The starting design was a 79-residue minibinder modelled against a bacterial BolA family transcriptional regulator, with one strand paired to a target strand and the neighbouring strands lying across the target's helices.

Target sequence: MMATPATVAQLIRDAFECESVEVEDLTGTQNHYGVTVVSAAFQGKSAVERHQMVYRALGELMKEEVHALTINPKLP

Starting binder sequence: GNPNILVVPLVRKRGRPEHIKLYVILEDKKRGETHGFGAEVEVEDGTIRFLRITIPEDFRYLIDEIKESIEEFVYKLLQ

The predicted pose of the binder on its target:
Amino acid sequence: MMATPATVAQLIRDAFECESVEVEDLTGTQNHYGVTVVSAAFQGKSAVERHQMVYRALGELMKEEVHALTINPKLP
Amino acid sequence: GNPNILVVPLVRKRGRPEHIKLYVILEDKKRGETHGFGAEVEVEDGTIRFLRITIPEDFRYLIDEIKESIEEFVYKLLQ
Repeated sequence: MMATPATVAQLIRDAFECESVEVEDLTGTQNHYGVTVVSAAFQGKSAVERHQMVYRALGELMKEEVHALTINPKLP
Repeated sequence: GNPNILVVPLVRKRGRPEHIKLYVILEDKKRGETHGFGAEVEVEDGTIRFLRITIPEDFRYLIDEIKESIEEFVYKLLQ
């Protein structure tokens, strides 16, 4: 699977219910992504837990393709 | 450790040297964001050797604090 903003967004939507997901390739190199996610699933989660929810959603991409994530998690 | 820096283990390959892949999470409370990136170390005879830290450019000024946080985590893991 190739890392693109579209594939990153889809993996996140597949992992948990999201009102919106916005993904930006921050460096133009397809390995450093900024992600803004609005989801009720973040309720009661710490900043680190919210990061891990997104990190886990990317699964195999995190092994080689994605080197860094900036995550802005939001509640509806 | 530093409350804005968290280290999470990803892979631990036992051996000599022991190889540990880590994920570092930085909390940026001012922006309401978190930033994650990878780090790799080898451990042999209680000595930690940093192989790689893919730190974003904006956070390079924290390299020493990040290394200290990694070392604290690794030493606890070895106990």

On the binder's third strand, T34 and G36 made backbone hydrogen bonds to target I71 and L69, while E33, H35 and F37 covered target A68, T70 and N72. Target H51 accepted or donated hydrogen bonds with binder Y23 and T34 and lay against binder I25. Around this centre, binder L6, L10 and E27 met target V48, Y55 and A47, respectively, and binder K21 hydrogen-bonded to the backbone of target K63. All structures and outcomes described here were computed predictions, and none was measured in a laboratory.

## Mutant 1: Y75R

Y75R left the predicted interaction essentially unchanged. This position lay in the binder's helix, where neither tyrosine nor arginine kept up contact with the target, which probably explained the tolerance. The starting sequence remained the working design, the best so far and the parent of the next mutant.

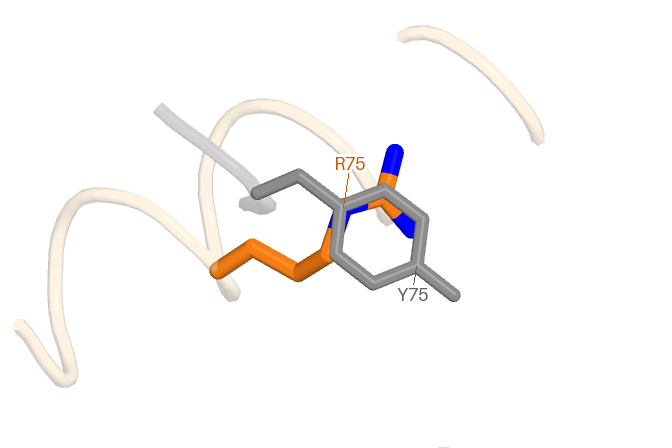
Y75R, with the old side chain in gray and the new in orange; target residues, blue in other close-ups, are too distant to appear. Only one of the repeated predictions is pictured each time, with dashes for its possible hydrogen bonds; the text goes by what most predictions agree on, which may be fewer bonds.

## Mutant 2: Y23F

Y23F was expected to be a weaker binder than the working design. On the binder's second strand, tyrosine had rested against target H51, Y55 and M62 and hydrogen-bonded to H51. Phenylalanine kept the ring without the hydroxyl, and the mutant could not be placed reliably, suggesting that the hydrogen bond mattered.

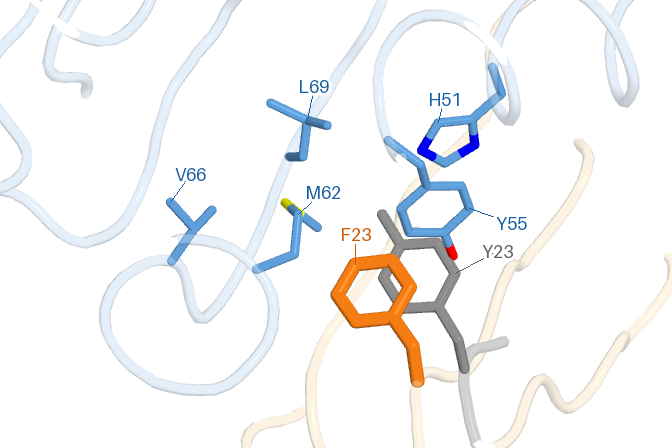
Y23F beside target H51, Y55, M62, V66 and L69.

## Mutant 3: Y23F/G36L

Y23F/G36L scored far below the working design, and its placement was uncertain. Besides removing the hydroxyl, it put a bulky side chain where binder G36 had paired with target L69. The drop exceeded that of Y23F alone, perhaps because leucine crowded the junction between the two strands.

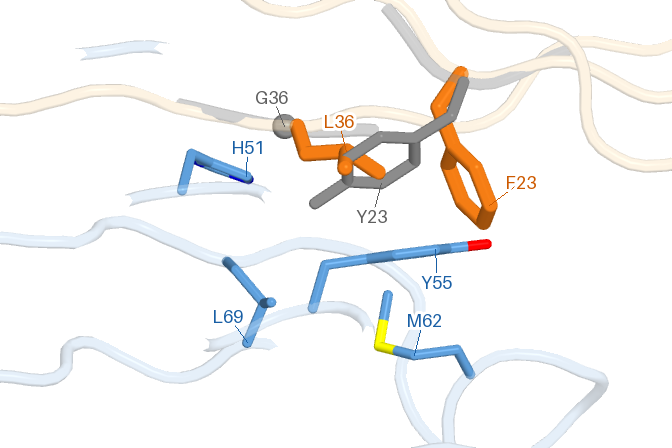
Y23F/G36L overlaid on the earlier design's pose, with target H51, Y55, M62 and L69.

## Mutant 4: H35D/F37R

With H35D/F37R, the modelled interaction became much weaker. Binder H35 had hydrogen-bonded to target T70, and binder F37 had covered target A68. No dependable arrangement emerged once both rings gave way to charged groups, which may have suited these small, neutral partners poorly.

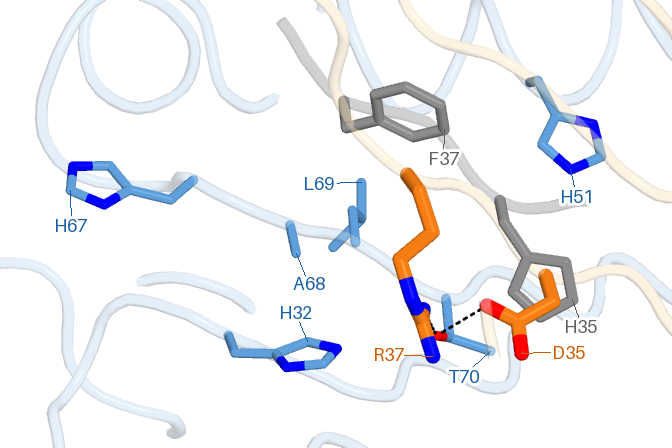
H35D/F37R near target H67, A68, L69 and T70.

## Mutant 5: Y23V/G36I

Y23V/G36I came out far behind in the prediction, without a well-defined binding mode. Valine offered neither the ring that had met target Y55 and M62 nor a hydrogen bond for target H51, while isoleucine added branched bulk opposite target L69. Either change could have been responsible.

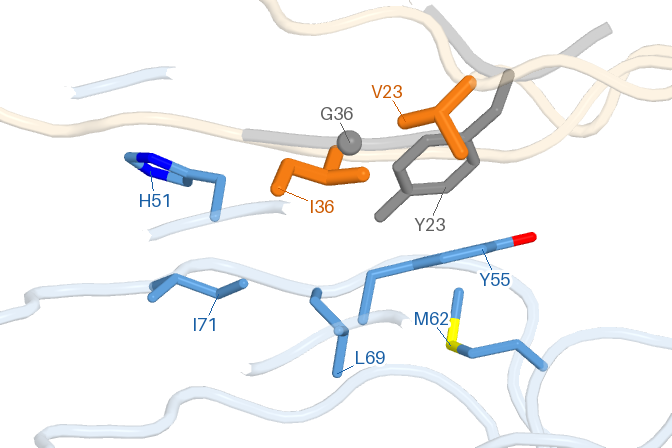
Y23V/G36I with target H51, Y55, M62, L69 and I71.

## Mutant 6: E33R/H35N

E33R/H35N scored below the working design. One mutation reversed the charge of a third-strand residue that had touched target T70 and N72, and the other replaced the ring bonded to target T70 with a smaller amide. The complex was too uncertain to show what either new side chain did.

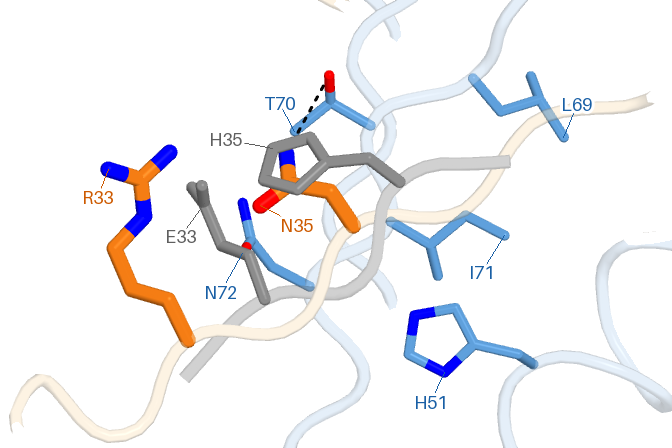
E33R/H35N alongside target L69, T70, I71 and N72.

## Mutant 7: I25H

A much weaker binder was expected from I25H. Isoleucine on the second strand had provided a nonpolar surface for target H51, and the mutant had no trustworthy position on the target. A rigid, polar ring may have fitted poorly so close to the hydrogen bonds around that target histidine.

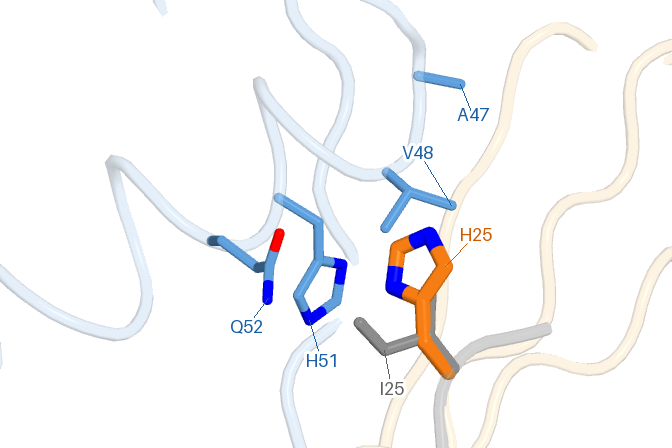
I25H superimposed on the earlier design's pose, with target A47, V48, H51 and Q52.

## Mutant 8: Y23W

Y23W came out far ahead in the prediction. Like tyrosine, tryptophan hydrogen-bonded to target H51 and contacted Y55 and M62, but its packing shifted from H51 to target H67, A68 and L69. The indole apparently preserved the donor that phenylalanine lacked while spanning the space between the target's helices and strand. This mutant became the working design.

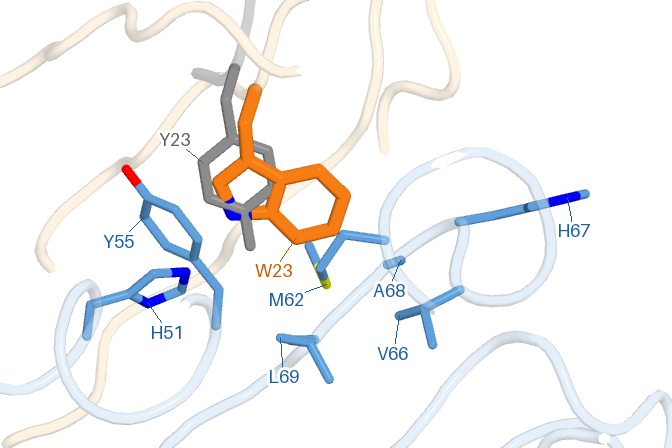
Y23W among target H51, Y55, M62, H67, A68 and L69.

## Mutant 9: I25V/G36A

The modelled interaction weakened sharply with I25V/G36A, and the binder's position became unclear. Valine shortened a side chain that now touched target V48 and H51, and alanine added a methyl group opposite target L69. Like the other G36 replacements, this was consistent with a lack of room, although lost packing could also have contributed.

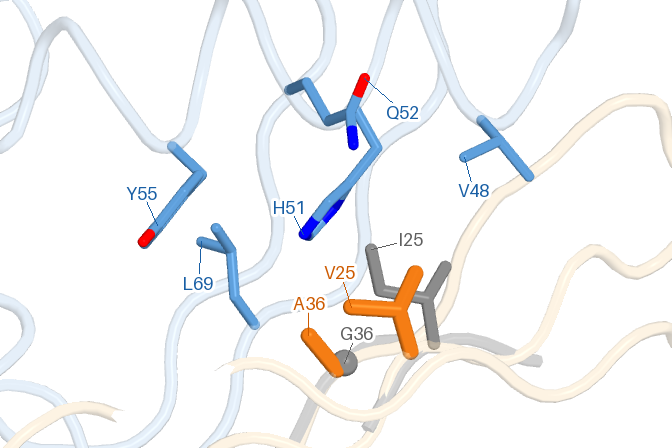
I25V/G36A with target V48, H51, Q52, Y55 and L69.

## Mutant 10: V11E

V11E scored about level with the working design and was not retained. Both valine and glutamate, on the binder's first strand, lay against target K63. An opposite charge beside the lysine brought no evident benefit, possibly because water screened the attraction.

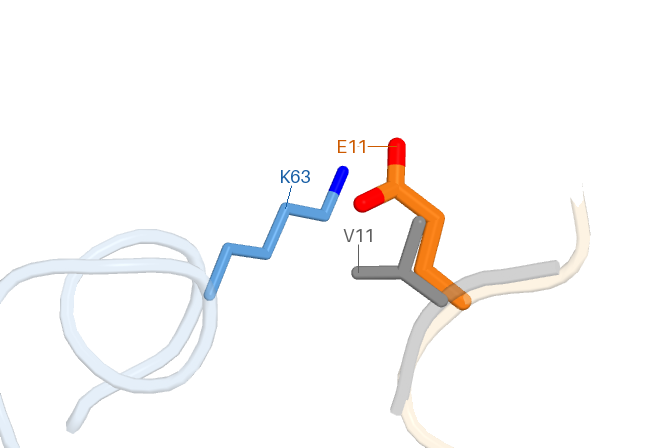
V11E next to target K63.

## Mutant 11: T47I/T54D

T47I/T54D was expected to be a stronger binder and became the working design. Binder position 47, on the fourth strand, had no lasting target contact before or after, while loop position 54 touched target H67 in both designs. Aspartate might complement that histidine electrostatically, but the unchanged contacts did not reveal which mutation helped.

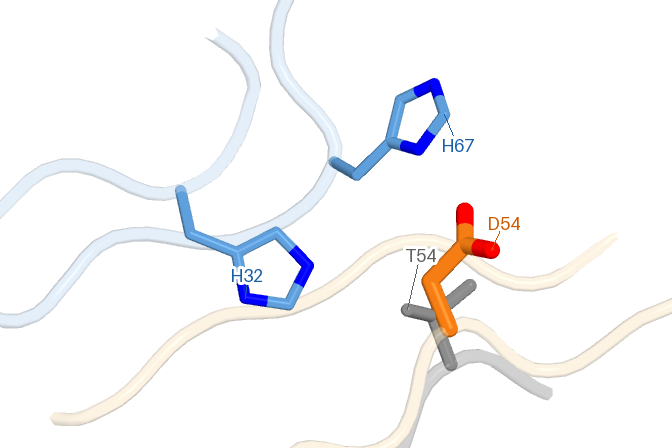
T54D near target H32 and H67.

## Mutant 12: V11E/I25T

V11E/I25T fell behind in the prediction. The mutated positions still met target K63 and H51, respectively, and binder L10 gained contact with target M62. Since V11E had been neutral earlier, the likelier cause was threonine, which presented a smaller, more polar surface to target H51.

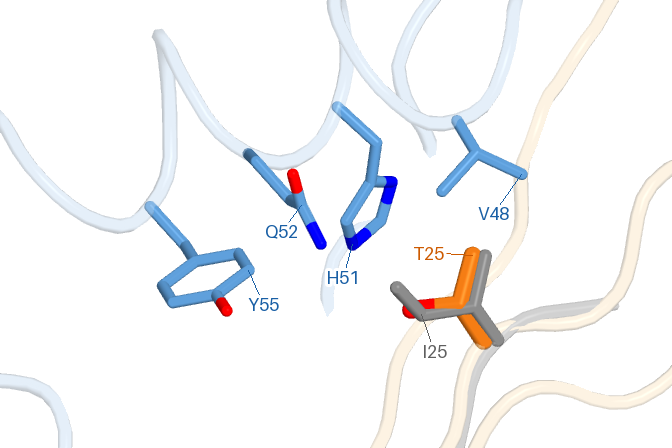
I25T facing target V48, H51, Q52 and Y55.

## Mutant 13: I25Y

I25Y weakened the modelled interaction. Tyrosine reached target V48 and Q52 as well as H51, but binder V8 lost target Y55, and binder V11 and K21 both lost target K63. The larger ring seemed to gain local contacts by displacing other parts of the sheet.

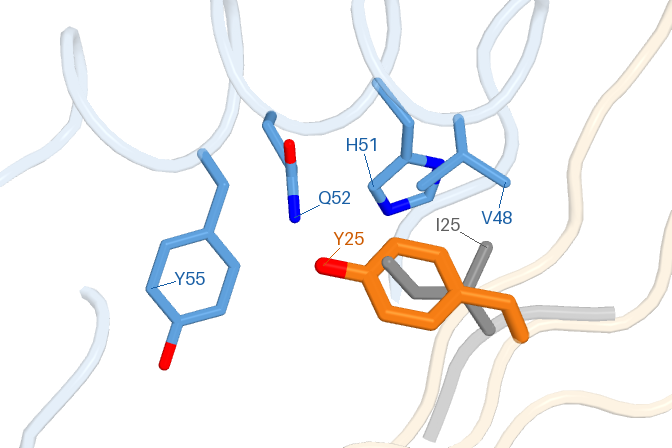
I25Y beside target V48, H51, Q52 and Y55.

## Mutant 14: E27W/T34F

E27W/T34F scored far below the working design. Tryptophan gave up the glutamate's contact with target A47. Phenylalanine kept the backbone pairing with target I71 and added target V48 and P73, but the hydrogen bonds from binder T34 and W23 to target H51 disappeared, as did binder V8's contact with target Y55. Extra nonpolar surface apparently could not offset these losses.

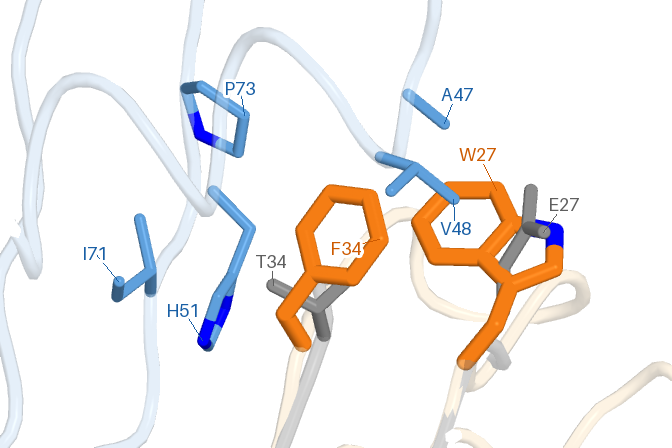
E27W/T34F with target A47, V48, H51, I71 and P73.

## Mutant 15: D54S

D54S was expected to be a weaker binder. Serine still touched target H67; elsewhere, binder L6 lost target V48, while binder L10 and W23 gained target M62 and V66, respectively. These mixed shifts gave no clear explanation, although the result suggested that the carboxylate was useful in this loop.

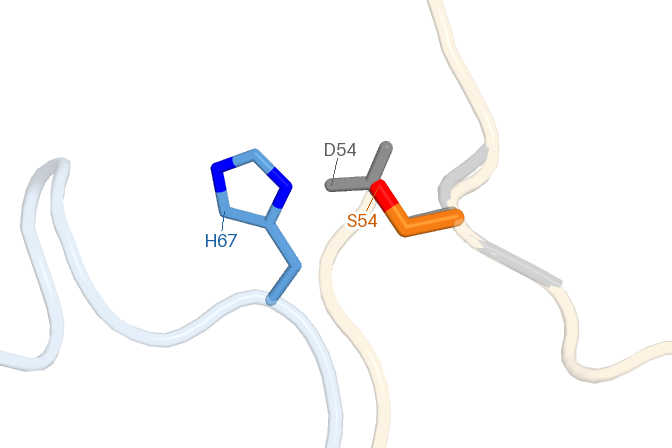
D54S next to target H67.

## Mutant 16: I25L/E33G

The prediction put I25L/E33G behind the working design. Leucine contacted target V48 in addition to H51, whereas glycine lost target N72 and only grazed I71 and P73. Binder V8, V11 and K21 lost the same contacts as with I25Y, hinting that a change of shape at binder position 25 shifted the sheet, although E33G might have shared the responsibility.

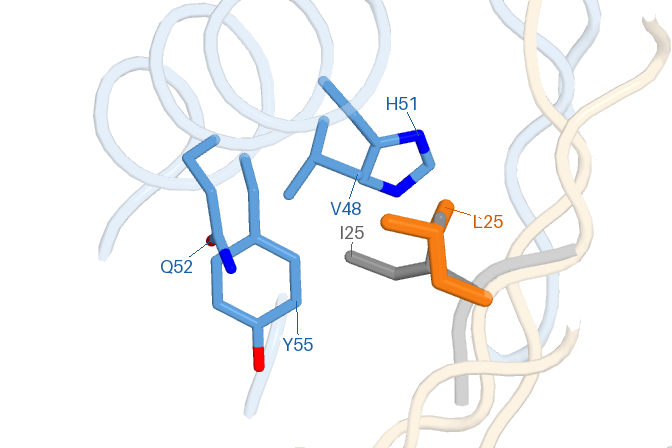
I25L near target V48, H51, Q52 and Y55.

## Mutant 17: V8D/V11I

With V8D/V11I the modelled interaction grew stronger, and both first-strand mutations entered the working design. Aspartate kept valine's contact with target Y55 and added hydrogen bonds to target Q52 and Y55. Binder I11 stayed against target K63, and binder I25 picked up target V48. Pairing a carboxylate with amide and hydroxyl donors was a plausible source of the gain, but neither mutation was tested alone.

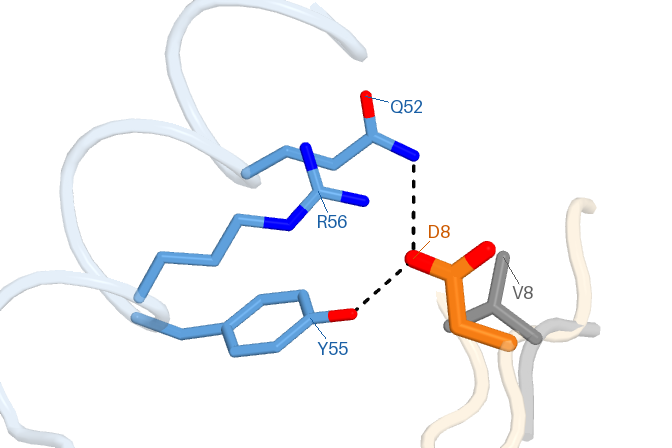
V8D with target Q52, Y55 and R56.

## Mutant 18: L6S/F37G

L6S/F37G scored below the working design. Serine still met target V48, but glycine only brushed target H67 and A68, where phenylalanine had covered A68, and binder E33 lost target T70. Both mutations removed nonpolar surface, and glycine may also have loosened the pairing strand.

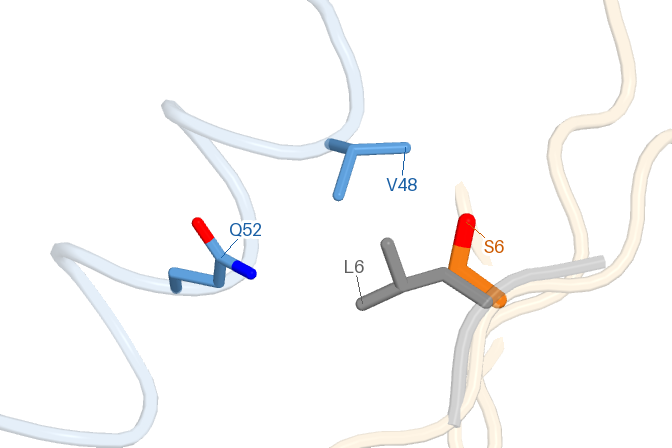
L6S beside target V48 and Q52.

## Mutant 19: T34H

T34H came out far behind in the prediction. Histidine preserved the backbone bond to target I71 and the packing against A47 and H51, and it reached P73, but it made no hydrogen bond to H51. Binder I25 and E33 also lost target V48 and N72, respectively. As with T34F, a ring seemed unable to replace threonine's compact, well-placed hydroxyl.

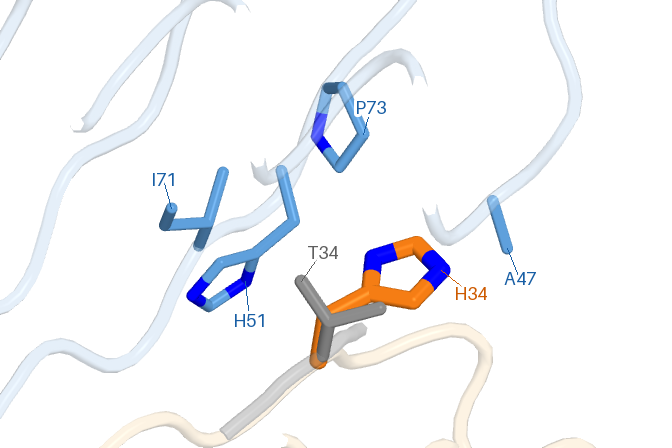
T34H among target A47, H51, I71 and P73.

## The resulting design and its interface

The best design was mutant 17, which carried V8D/V11I/Y23W/T47I/T54D. It scored far above the starting design, and its interface was predicted with confidence.

Final binder sequence: GNPNILVDPLIRKRGRPEHIKLWVILEDKKRGETHGFGAEVEVEDGIIRFLRIDIPEDFRYLIDEIKESIEEFVYKLLQ

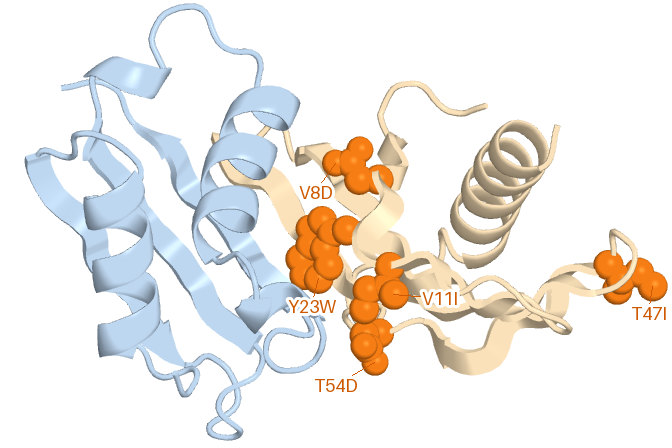
The final complex, with the target in pale blue, the binder in pale orange and side chains that differ from the start as orange spheres.

The predictions favored a binder that paired with the target's strand while enclosing target H51. In the final design, binder T34, G36 and G38 made backbone hydrogen bonds to target I71, L69 and H67. Around target H51, the preferred binder residues were a large aromatic hydrogen-bond donor at 23 (tryptophan), a branched aliphatic side chain at 25 (isoleucine) and a small hydroxyl-bearing one at 34 (threonine). Further out, the favored designs carried aspartate at binder position 8, facing target Q52 and Y55, and at position 54, beside target H67, although each arrived with a second mutation.

The predictions argued most directly against removing the donor at binder position 23, placing rings at 25 or 34, and exchanging D54 for serine. On the evidence of double mutants only, they also favored leaving binder position 36 as glycine, keeping nonpolar bulk at 6 and 37, and retaining binder E33 and H35 along the target's strand.